# Fitting a minibinder to a helical face of a nucleotidyltransferase

How does a small protein cover a surface that is both oily and charged? The site on this nucleotidyltransferase from Betaproteobacteria mixes phenylalanines and an isoleucine with acidic and basic side chains. Shielding hydrocarbon from water is generally favorable, but a polar group that loses its water needs a new partner.

Target sequence: MARQSKHIRFQVAHKAAQMMAEEGISDYAFAKRKAAKFFGLDDGDALPSNEEINDAIKEHQAIFFDEEHEERLKVLRLEALSLMKKLNAFNPHLTGGALDGTAGRYPTLHIQLYADSMKEVEFFLLNHNIAYATRDRKSRTKDPMQDKKNIPVLKLEGSMGPIELLIYHIDDLKINKVKASINETQELIDRN

Starting binder, 82 residues: GPTIAERIMALAEQSDPREEPDRHLAYFRRLAERIPPEEARRAFLRFVDFLAGSDDPGEAIATYLRHLRPSVERHQARRRRR

The two are predicted to dock like this:
């Protein structure tokens, strides 16, 4: 039973990864459900984690590696770096698919900012004539005593697709471990 | 030059993985050497190890190839339109 569940879970992960890489689907939950349906499974079955799907995305991109993918990723990272330099006052950090290389054809660029308040960032954007929209994002804290239900998100339009600025309090820097500073983002681009 | 996916499918045209699973697995491991990013290489090798560790590696490989073929065909079609 467990061995069979692991096998089909792995197949669902690869199918979901294929859909995300090829069809422009960015929503893990949607891709997972669509892939599960392809194999005749539903929410009651042991479906892959987002991490398993992300690993499968990396595998898919590796075997379909070509110059076009590498160029798109480089352009996306350069756009991120440019915006991060403009937002240097907020200790920006790159995260998501642009960081780990899983960004597909229709990427959403995720940049973490650290500030005393969302208004601080909004004033900066307005003063520099940068258009944005607001959207709240739920907190993913591990400590119930410190649980925050929403993390502010500011949405921008970038040249490659939407950009989400995730606004954390200046004291929350260590909560998100998988991220890259301006210098680390520059190094990532220079290596590629 | 051909992608790794295209090279995988080329072997499938010459060799049945149900009859020669070890030949396919060995080839996949050699292909991993062509993957420049270390993290992507490790992900591909973990997948190859998963196939090799299956109760029936030949059938696991055959299933993988059946699902891979349409992706290869779509990739090739996109390149021709350019």
């Amino acid at each position: 039973m467990a061995r069979q569940s692991k096998h089909i879970r792995f197949q669902v992960a690869h199918k979901a990864a294929q859909m995300m890489a090829e069809e422009g689907i960015s929503d893990y939950a949607f891709a997972k459900r669509k892939a599960a349906k392809f194999f005749g499974l539903d929410d009651g079955d042991a479906l892959p984690s987002n991490e398993e799907i992300n690993d499968a995305i990396k595998e898919h991109q590796a075997i379909f590696f070509d110059e076009e993918h590498e160029e798109r990723l480089k352009v996306l990272r350069l756009e991120a770096l440019s915006l991060m330099k403009k937002l240097n006052a907020f200790n920006p950090h790159l995260t998501g698919g642009a960081l780990d290389g899983t960004a597909g054809r229709y990427p959403t660029l995720h940049i973490q900012l650290y500030a005393d308040s969302m208004k601080e960032v909004e004033f900066f954007l307005l003063n520099h004539n940068i258009a944005y929209a607001t959207r709240d994002r739920k907190s993913r804290t591990k400590d119930p005593m410190q649980d925050k239900k929403n993390i502010p998100v500011l949405k921008l339009e970038g040249s490659m697709g939407p950009i989400e600025l995730l606004i954390y309090h200046i004291d929350d820097l260590k909560i998100n471990k998988v991220k890259a500073s301006i210098n680390e983002t520059q190094e990532l681009i220079d290596r590629n | 030059g051909p992608t790794i996916a295209e090279r995988i499918m080329a072997l499938a045209e010459q060799s049945d993985p149900r009859e020669e699973p070890d030949r396919h697995l060995a080839y996949f491991r050699r292909l991993a050497e062509r993957i420049p990013p270390e993290e992507a290489r490790r992900a591909f090798l973990r997948f190859v190890d998963f196939l090799a560790g299956s109760d029936d590696p030949g059938e696991a490989i055959a299933t993988y190839l059946r699902h891979l073929r349409p992706s290869v065909e779509r990739h090739q079609a996109r390149r021709r339109r350019r």

All structures and outcomes here are computed, with effects on binding inferred from modelled complexes rather than measured.

## 1. Position 43

Q: What follows from A to D at position 43? This alanine in the binder's third helix only grazes target D55, K58 and E59.

A: The edit is predicted to be tolerated, with no clear gain, and is not kept. The aspartate sits near the like charge of target D55, which loses its salt bridge to binder R46. New contacts, including a hydrogen bond from binder H75 to target D66, may compensate.

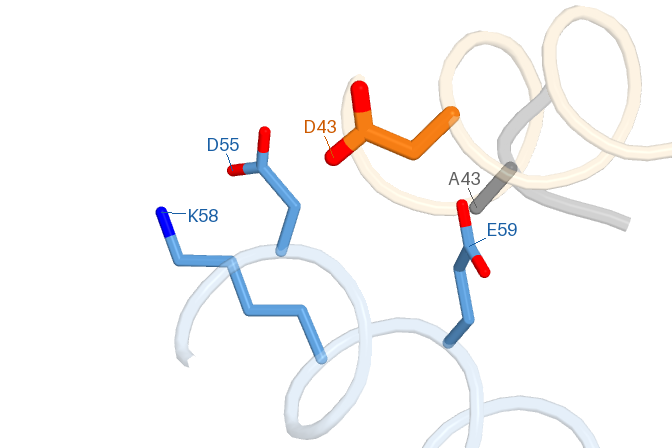
A to D at position 43, with the old side chain gray, the new one orange, and target D55, K58 and E59 blue. Here and below, any dashes link polar atoms that lie close in one sampled model; only those that persist from model to model count as bonds in the text.

## 2. Positions 40 and 63

Q: What about A to G at position 40 with T to A at position 63? The loop alanine brushes target K58 and A62, and the threonine, in helix 4, brushes target Q11.

A: This is a predicted gain, and the mutant becomes the best design so far. Both light contacts persist. Binder A43 now meets target K58 and binder H67 meets target H14, while binder E39 loses its salt bridge to target K58. Smaller side chains may let the helices settle differently, though neither edit can be credited alone.

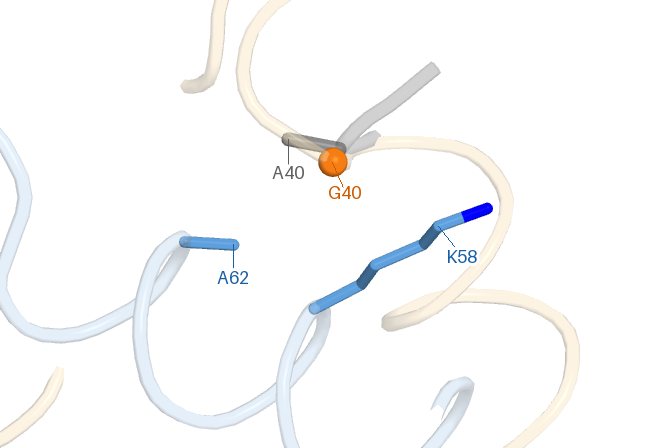
A to G at position 40 beside target K58 and A62, with the old binder overlaid on the new pose.

## 3. Positions 50 and 71

Q: How does F to W at position 50 fare alongside S to H at position 71? In helix 3, the phenylalanine lies against target K6 and F10. In helix 4, the serine hydrogen-bonds to target E22 and touches target F64.

A: The pair comes out behind in the prediction and is dropped. The tryptophan keeps target K6 but loses F10, and the histidine trades the bond to target E22 for contact with Q18. Either larger side chain could be a poorer fit.

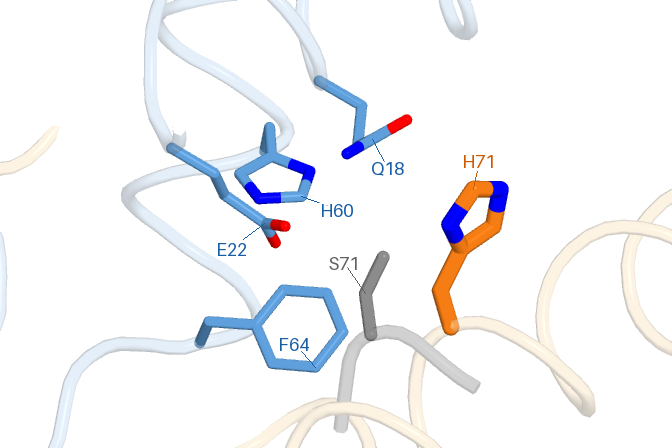
S to H at position 71, with target Q18, E22, H60 and F64.

## 4. Positions 34 and 44

Q: What happens with R to S at position 34 and F to D at position 44? The arginine, in helix 2, just reaches target F65. The phenylalanine, in helix 3, rests on target E59 and I63.

A: The predicted loss is large, and neither edit is kept. The mutant has no reliable modelled placement. Putting a carboxylate beside an acid and a hydrocarbon side chain is a plausible cause, but the serine may contribute.

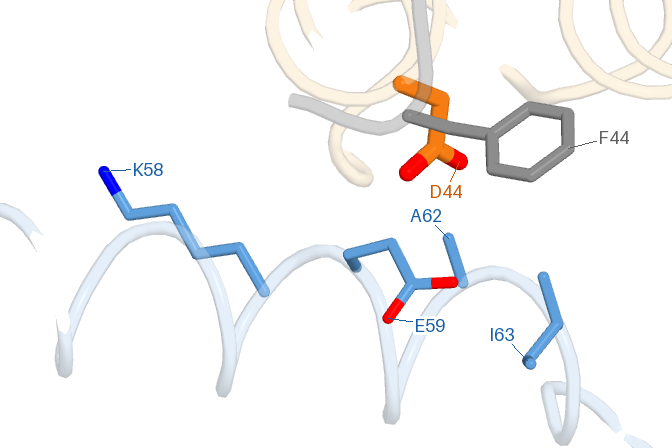
F to D at position 44, overlaid on the earlier pose near target K58, E59, A62 and I63.

## 5. Position 64

Q: What does Y to L at position 64 do? This helix 4 tyrosine touches target H14 and hydrogen-bonds to target E59.

A: It is predicted to be severely damaging, so tyrosine stays. The binder can no longer be positioned with confidence. Leucine lacks both the aromatic ring and the hydroxyl, which suggests that this spot needs more than a hydrophobic filler.

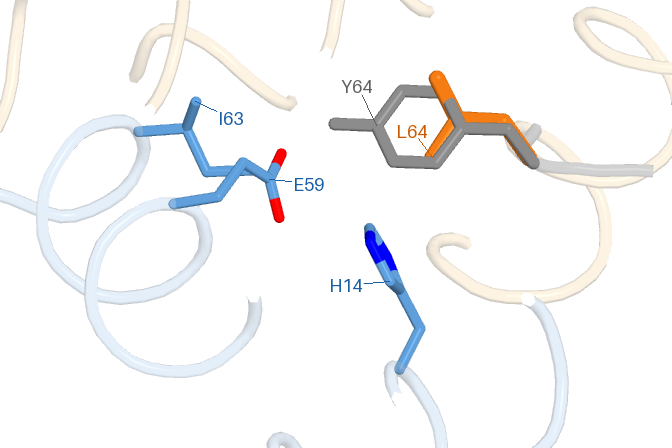
Y to L at position 64, overlaid on the earlier pose near target H14, E59 and I63.

## 6. Positions 50 and 79

Q: How about F to D at position 50 with R to Y at position 79? The phenylalanine contacts target K6 and F10, while the helix 4 arginine has no consistent partner.

A: The prediction is essentially unchanged, and the best design so far stands. The aspartate still touches target F10, and the tyrosine finds no steady contact. The binder shifts and its E39 regains a salt bridge to target K58, perhaps offsetting the missing ring.

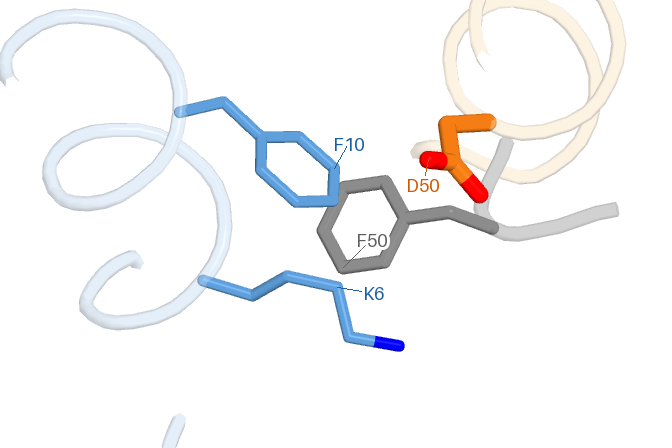
F to D at position 50, with target K6 and F10.

## 7. Position 34

Q: What comes of reversing a charge, with R to E at position 34? The arginine makes only glancing contact with target F65.

A: A large predicted gain makes this the best design so far. The glutamate itself has no steady target contact. Elsewhere, binder P37 meets target F65 and binder H75 hydrogen-bonds to target D66, although binder R78 nears the like charge of target R105. The effect may be indirect, and the contacts do not explain its size.

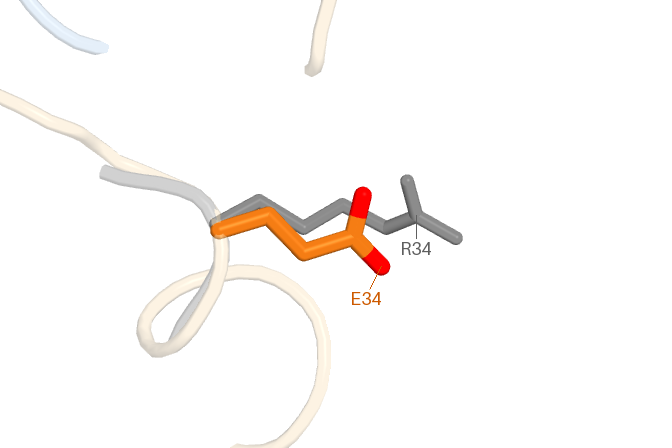
R to E at position 34, with the old binder overlaid on the new pose and no target residue close enough to draw.

## 8. Positions 3 and 75

Q: Where do T to S at position 3 and H to F at position 75 lead? The loop threonine and the helix 4 histidine both touch target F64, and the histidine also hydrogen-bonds to target D66.

A: Together they are expected to hurt, and both are set aside. The serine only skims the target. The phenylalanine touches target F64 and D66 but cannot form the hydrogen bond. Losing that bond, the threonine's methyl group or both could account for the result.

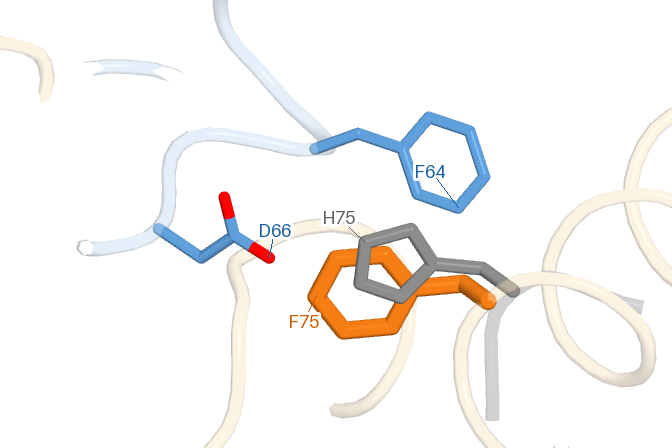
H to F at position 75, with target F64 and D66.

## 9. Positions 5 and 47

Q: What is the effect of A to L at position 5 with F to Y at position 47? The helix 1 alanine nestles against target I63 and F64, with a backbone hydrogen bond to I63. The helix 3 phenylalanine contacts target F10, H14 and E59.

A: This mutant falls far behind in the prediction and is discarded. No dependable pose emerges. Both edits add bulk within the interface, so crowding at either is possible.

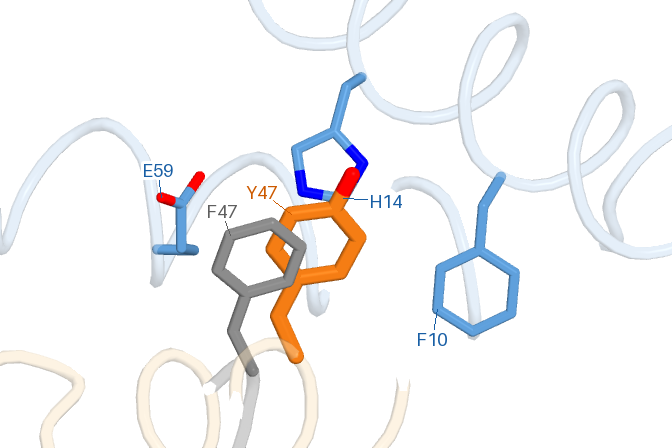
F to Y at position 47, with target F10, H14 and E59.

## 10. Positions 39 and 47

Q: What about E to R at position 39 with F to S at position 47? The loop glutamate now lies against the like charge of target D100, and the phenylalanine covers target F10, H14 and E59.

A: The pair is predicted to be advantageous and becomes the best design so far. The arginine rests on target F65. The serine keeps contact with target F10 and hydrogen-bonds to H14 and E59, while binder L51 and Y64 also close in on F10. Satisfying polar groups and relieving repulsion may both help, but their shares cannot be separated.

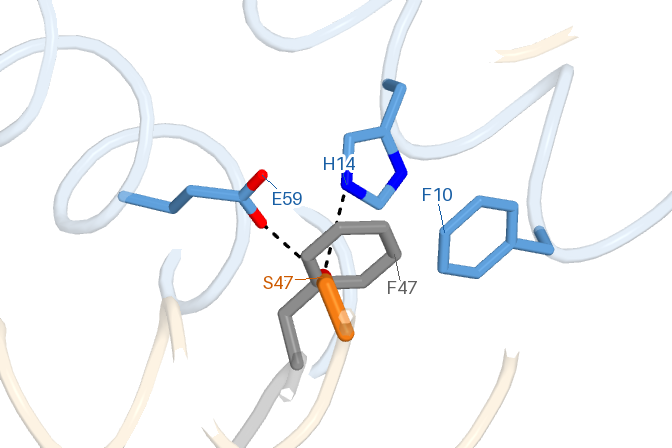
F to S at position 47, with target F10, H14 and E59.

## 11. Position 40

Q: How does G to V at position 40 fare? The glycine lightly touches target K58 and A62.

A: It comes out about level in the prediction, so glycine stays. The valine reaches target K58, D100 and T102, but binder R39 leaves target F65, and binder A43 leaves target K58 and E59. These changes appear to cancel.

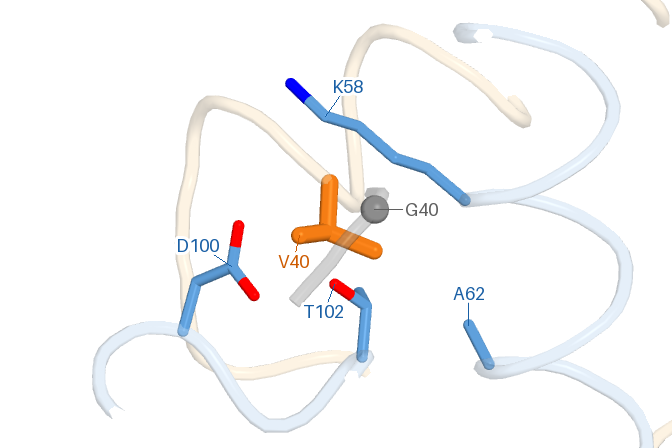
G to V at position 40 near target K58, A62, D100 and T102, with the old binder overlaid on the new pose.

## 12. Positions 43 and 51

Q: What follows from A to G at position 43 and L to A at position 51, both in helix 3? The alanine sits against target D55, K58 and E59, and the leucine against target F10.

A: The result is a predicted loss, and neither edit is retained. The glycine only grazes the target, and position 51 loses steady contact. Reduced packing is a likely cause, and glycine may also loosen the helix.

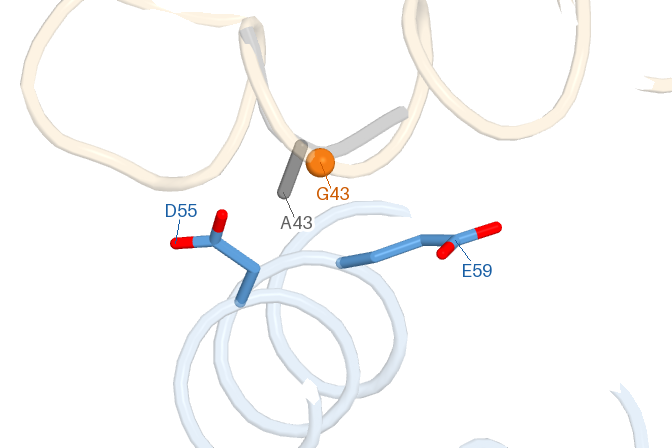
A to G at position 43 near target D55 and E59, with the old binder overlaid on the new pose.

## 13. Positions 5 and 40

Q: What do A to F at position 5 and G to F at position 40 bring? The alanine adjoins target I63 and F64, while the glycine skims target K58 and A62.

A: They are expected to hurt badly and are dropped. Binder F5 keeps the alanine's partners, and binder F40 lies against target K58, Q61 and A62. However, binder R39, A43 and H75 lose packing with target F65, D55 and D66, respectively. One or both rings may pry other parts of the interface apart.

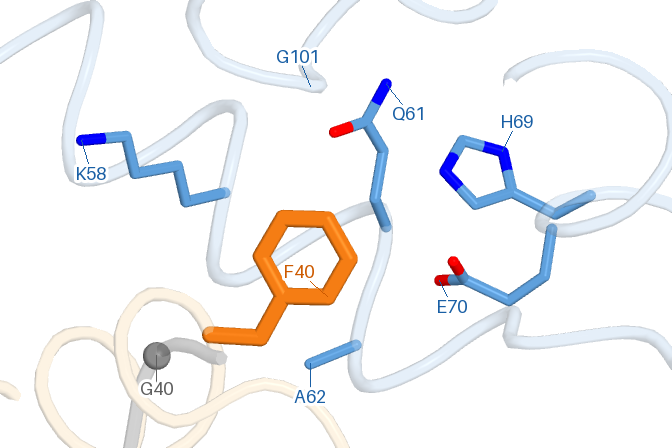
G to F at position 40, with nearby target residues including K58, Q61 and A62.

## 14. Position 64

Q: What happens with Y to K at position 64? The tyrosine now touches target F10 and still hydrogen-bonds to target E59.

A: Lysine is predicted to be damaging and is not adopted. It forms a salt bridge with target E59, but binder positions 47, 51 and 64 all lose target F10, and binder S47 loses its bond to target H14. Taken with the leucine mutant, this suggests that tyrosine suits the site by combining a ring with a polar tip.

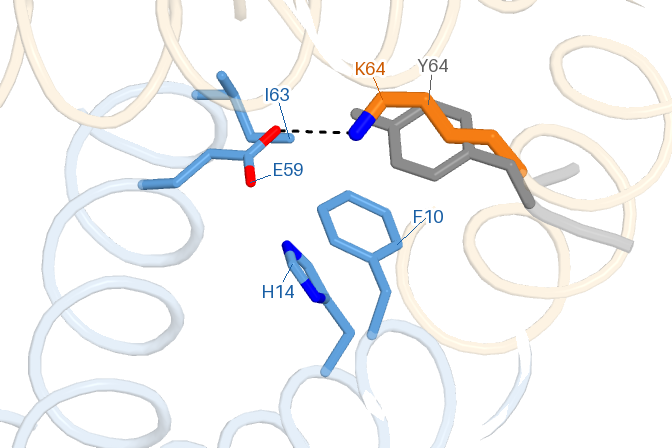
Y to K at position 64, with target F10, H14, E59 and I63.

## 15. Positions 39 and 71

Q: How does R to D at position 39 combine with S to H at position 71? The arginine leans on target F65. The serine touches target F64 and hydrogen-bonds to target E22.

A: The mutant trails in the prediction and is set aside. The aspartate exchanges target F65 for a salt bridge with K58, and the histidine again meets target Q18 without bonding to E22. Both mutants carrying this histidine lose ground, which casts suspicion on it, though neither isolates it.

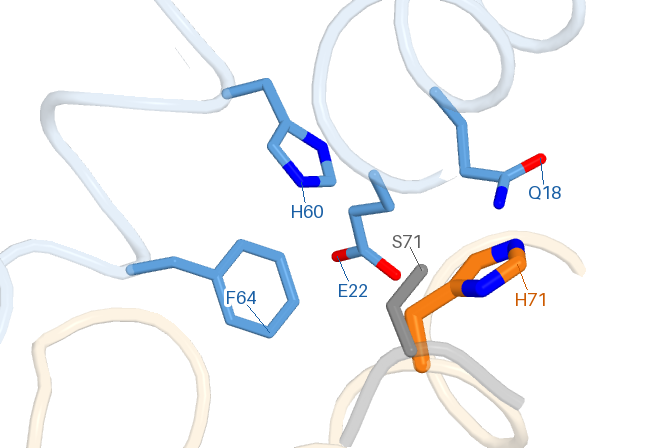
S to H at position 71, beside target Q18, E22, H60 and F64.

## 16. Position 5

Q: What does A to L at position 5 do alone? The alanine contacts target I63 and F64, with a backbone hydrogen bond to I63.

A: It brings a predicted loss, so alanine remains. Leucine preserves those contacts, but binder I4 loses its own backbone bond to target I63, and binder T3 and L68 lose packing nearby. The extra bulk probably displaces its neighbors.

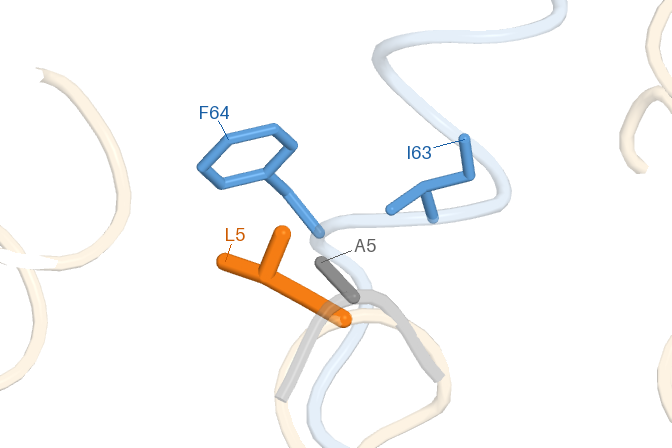
A to L at position 5 near target I63 and F64, with the old binder overlaid on the new pose.

## 17. Position 39

Q: What about R to I at position 39, where the arginine lies against target F65?

A: The edit is expected to hurt and is not kept. Isoleucine also touches target F65, while binder H75 loses packing with target D66. Arginine's length or charge may matter, but the contacts offer no clear explanation.

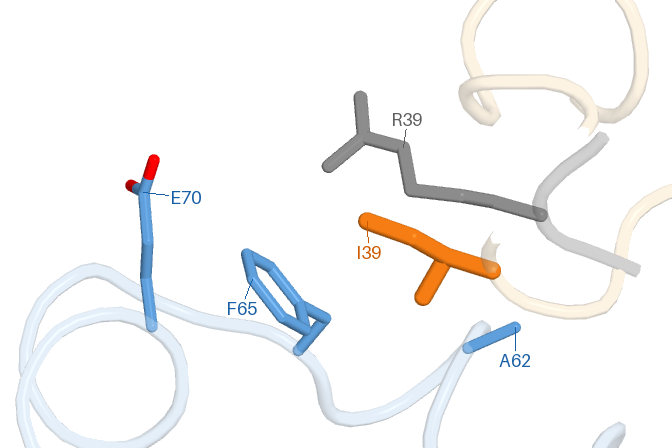
R to I at position 39, with target A62, F65 and E70.

## What this target wants from a binder

The best design overall: GPTIAERIMALAEQSDPREEPDRHLAYFRRLAEEIPPERGRRAFLRSVDFLAGSDDPGEAIAAYLRHLRPSVERHQARRRRR

It carries R to E at position 34, E to R at position 39, A to G at position 40, F to S at position 47 and T to A at position 63. It comes out far ahead of the start in the prediction, with a confidently modelled interface.

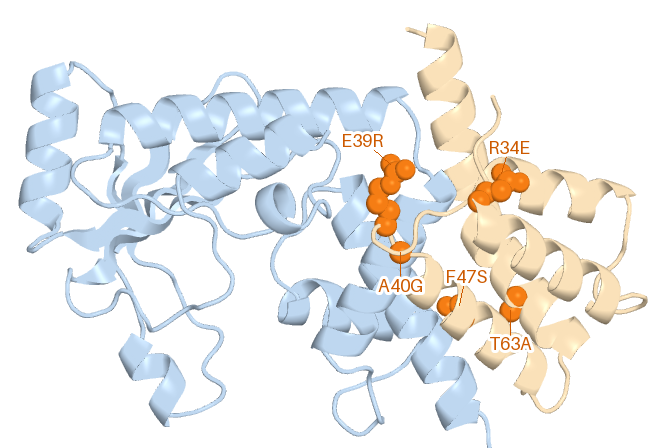
The final complex, with the target pale blue, the binder pale orange and side chains that differ from the start as orange spheres.

Around target I63 and F64, the predictions favor a close fit. Binder I4 and A5 make backbone hydrogen bonds to I63, with position 5 best kept small, and binder F44, L68 and V72 add hydrophobic cover. Around target F10, H14 and E59, they favor mixed chemistry: a tyrosine at binder position 64, accompanied by a small hydroxyl side chain at 47 and a hydrophobic one at 51.

At the edges, the favored design gives target acids polar partners. Binder S71 and R74 meet target E22, binder R46 meets target D55, binder H75 meets target D66, and binder R78 and R82 meet target E68. The predictions also prefer arginine to isoleucine at binder position 39 and strongly favor glutamate over arginine at 34, despite its lack of a steady contact.

They argue against bulk at binder position 5 and against leucine or lysine at 64. Less certainly, because these edits come in pairs, they disfavor an acid at 44, trimming both 43 and 51, and giving up the hydrogen bonds at 71 and 75.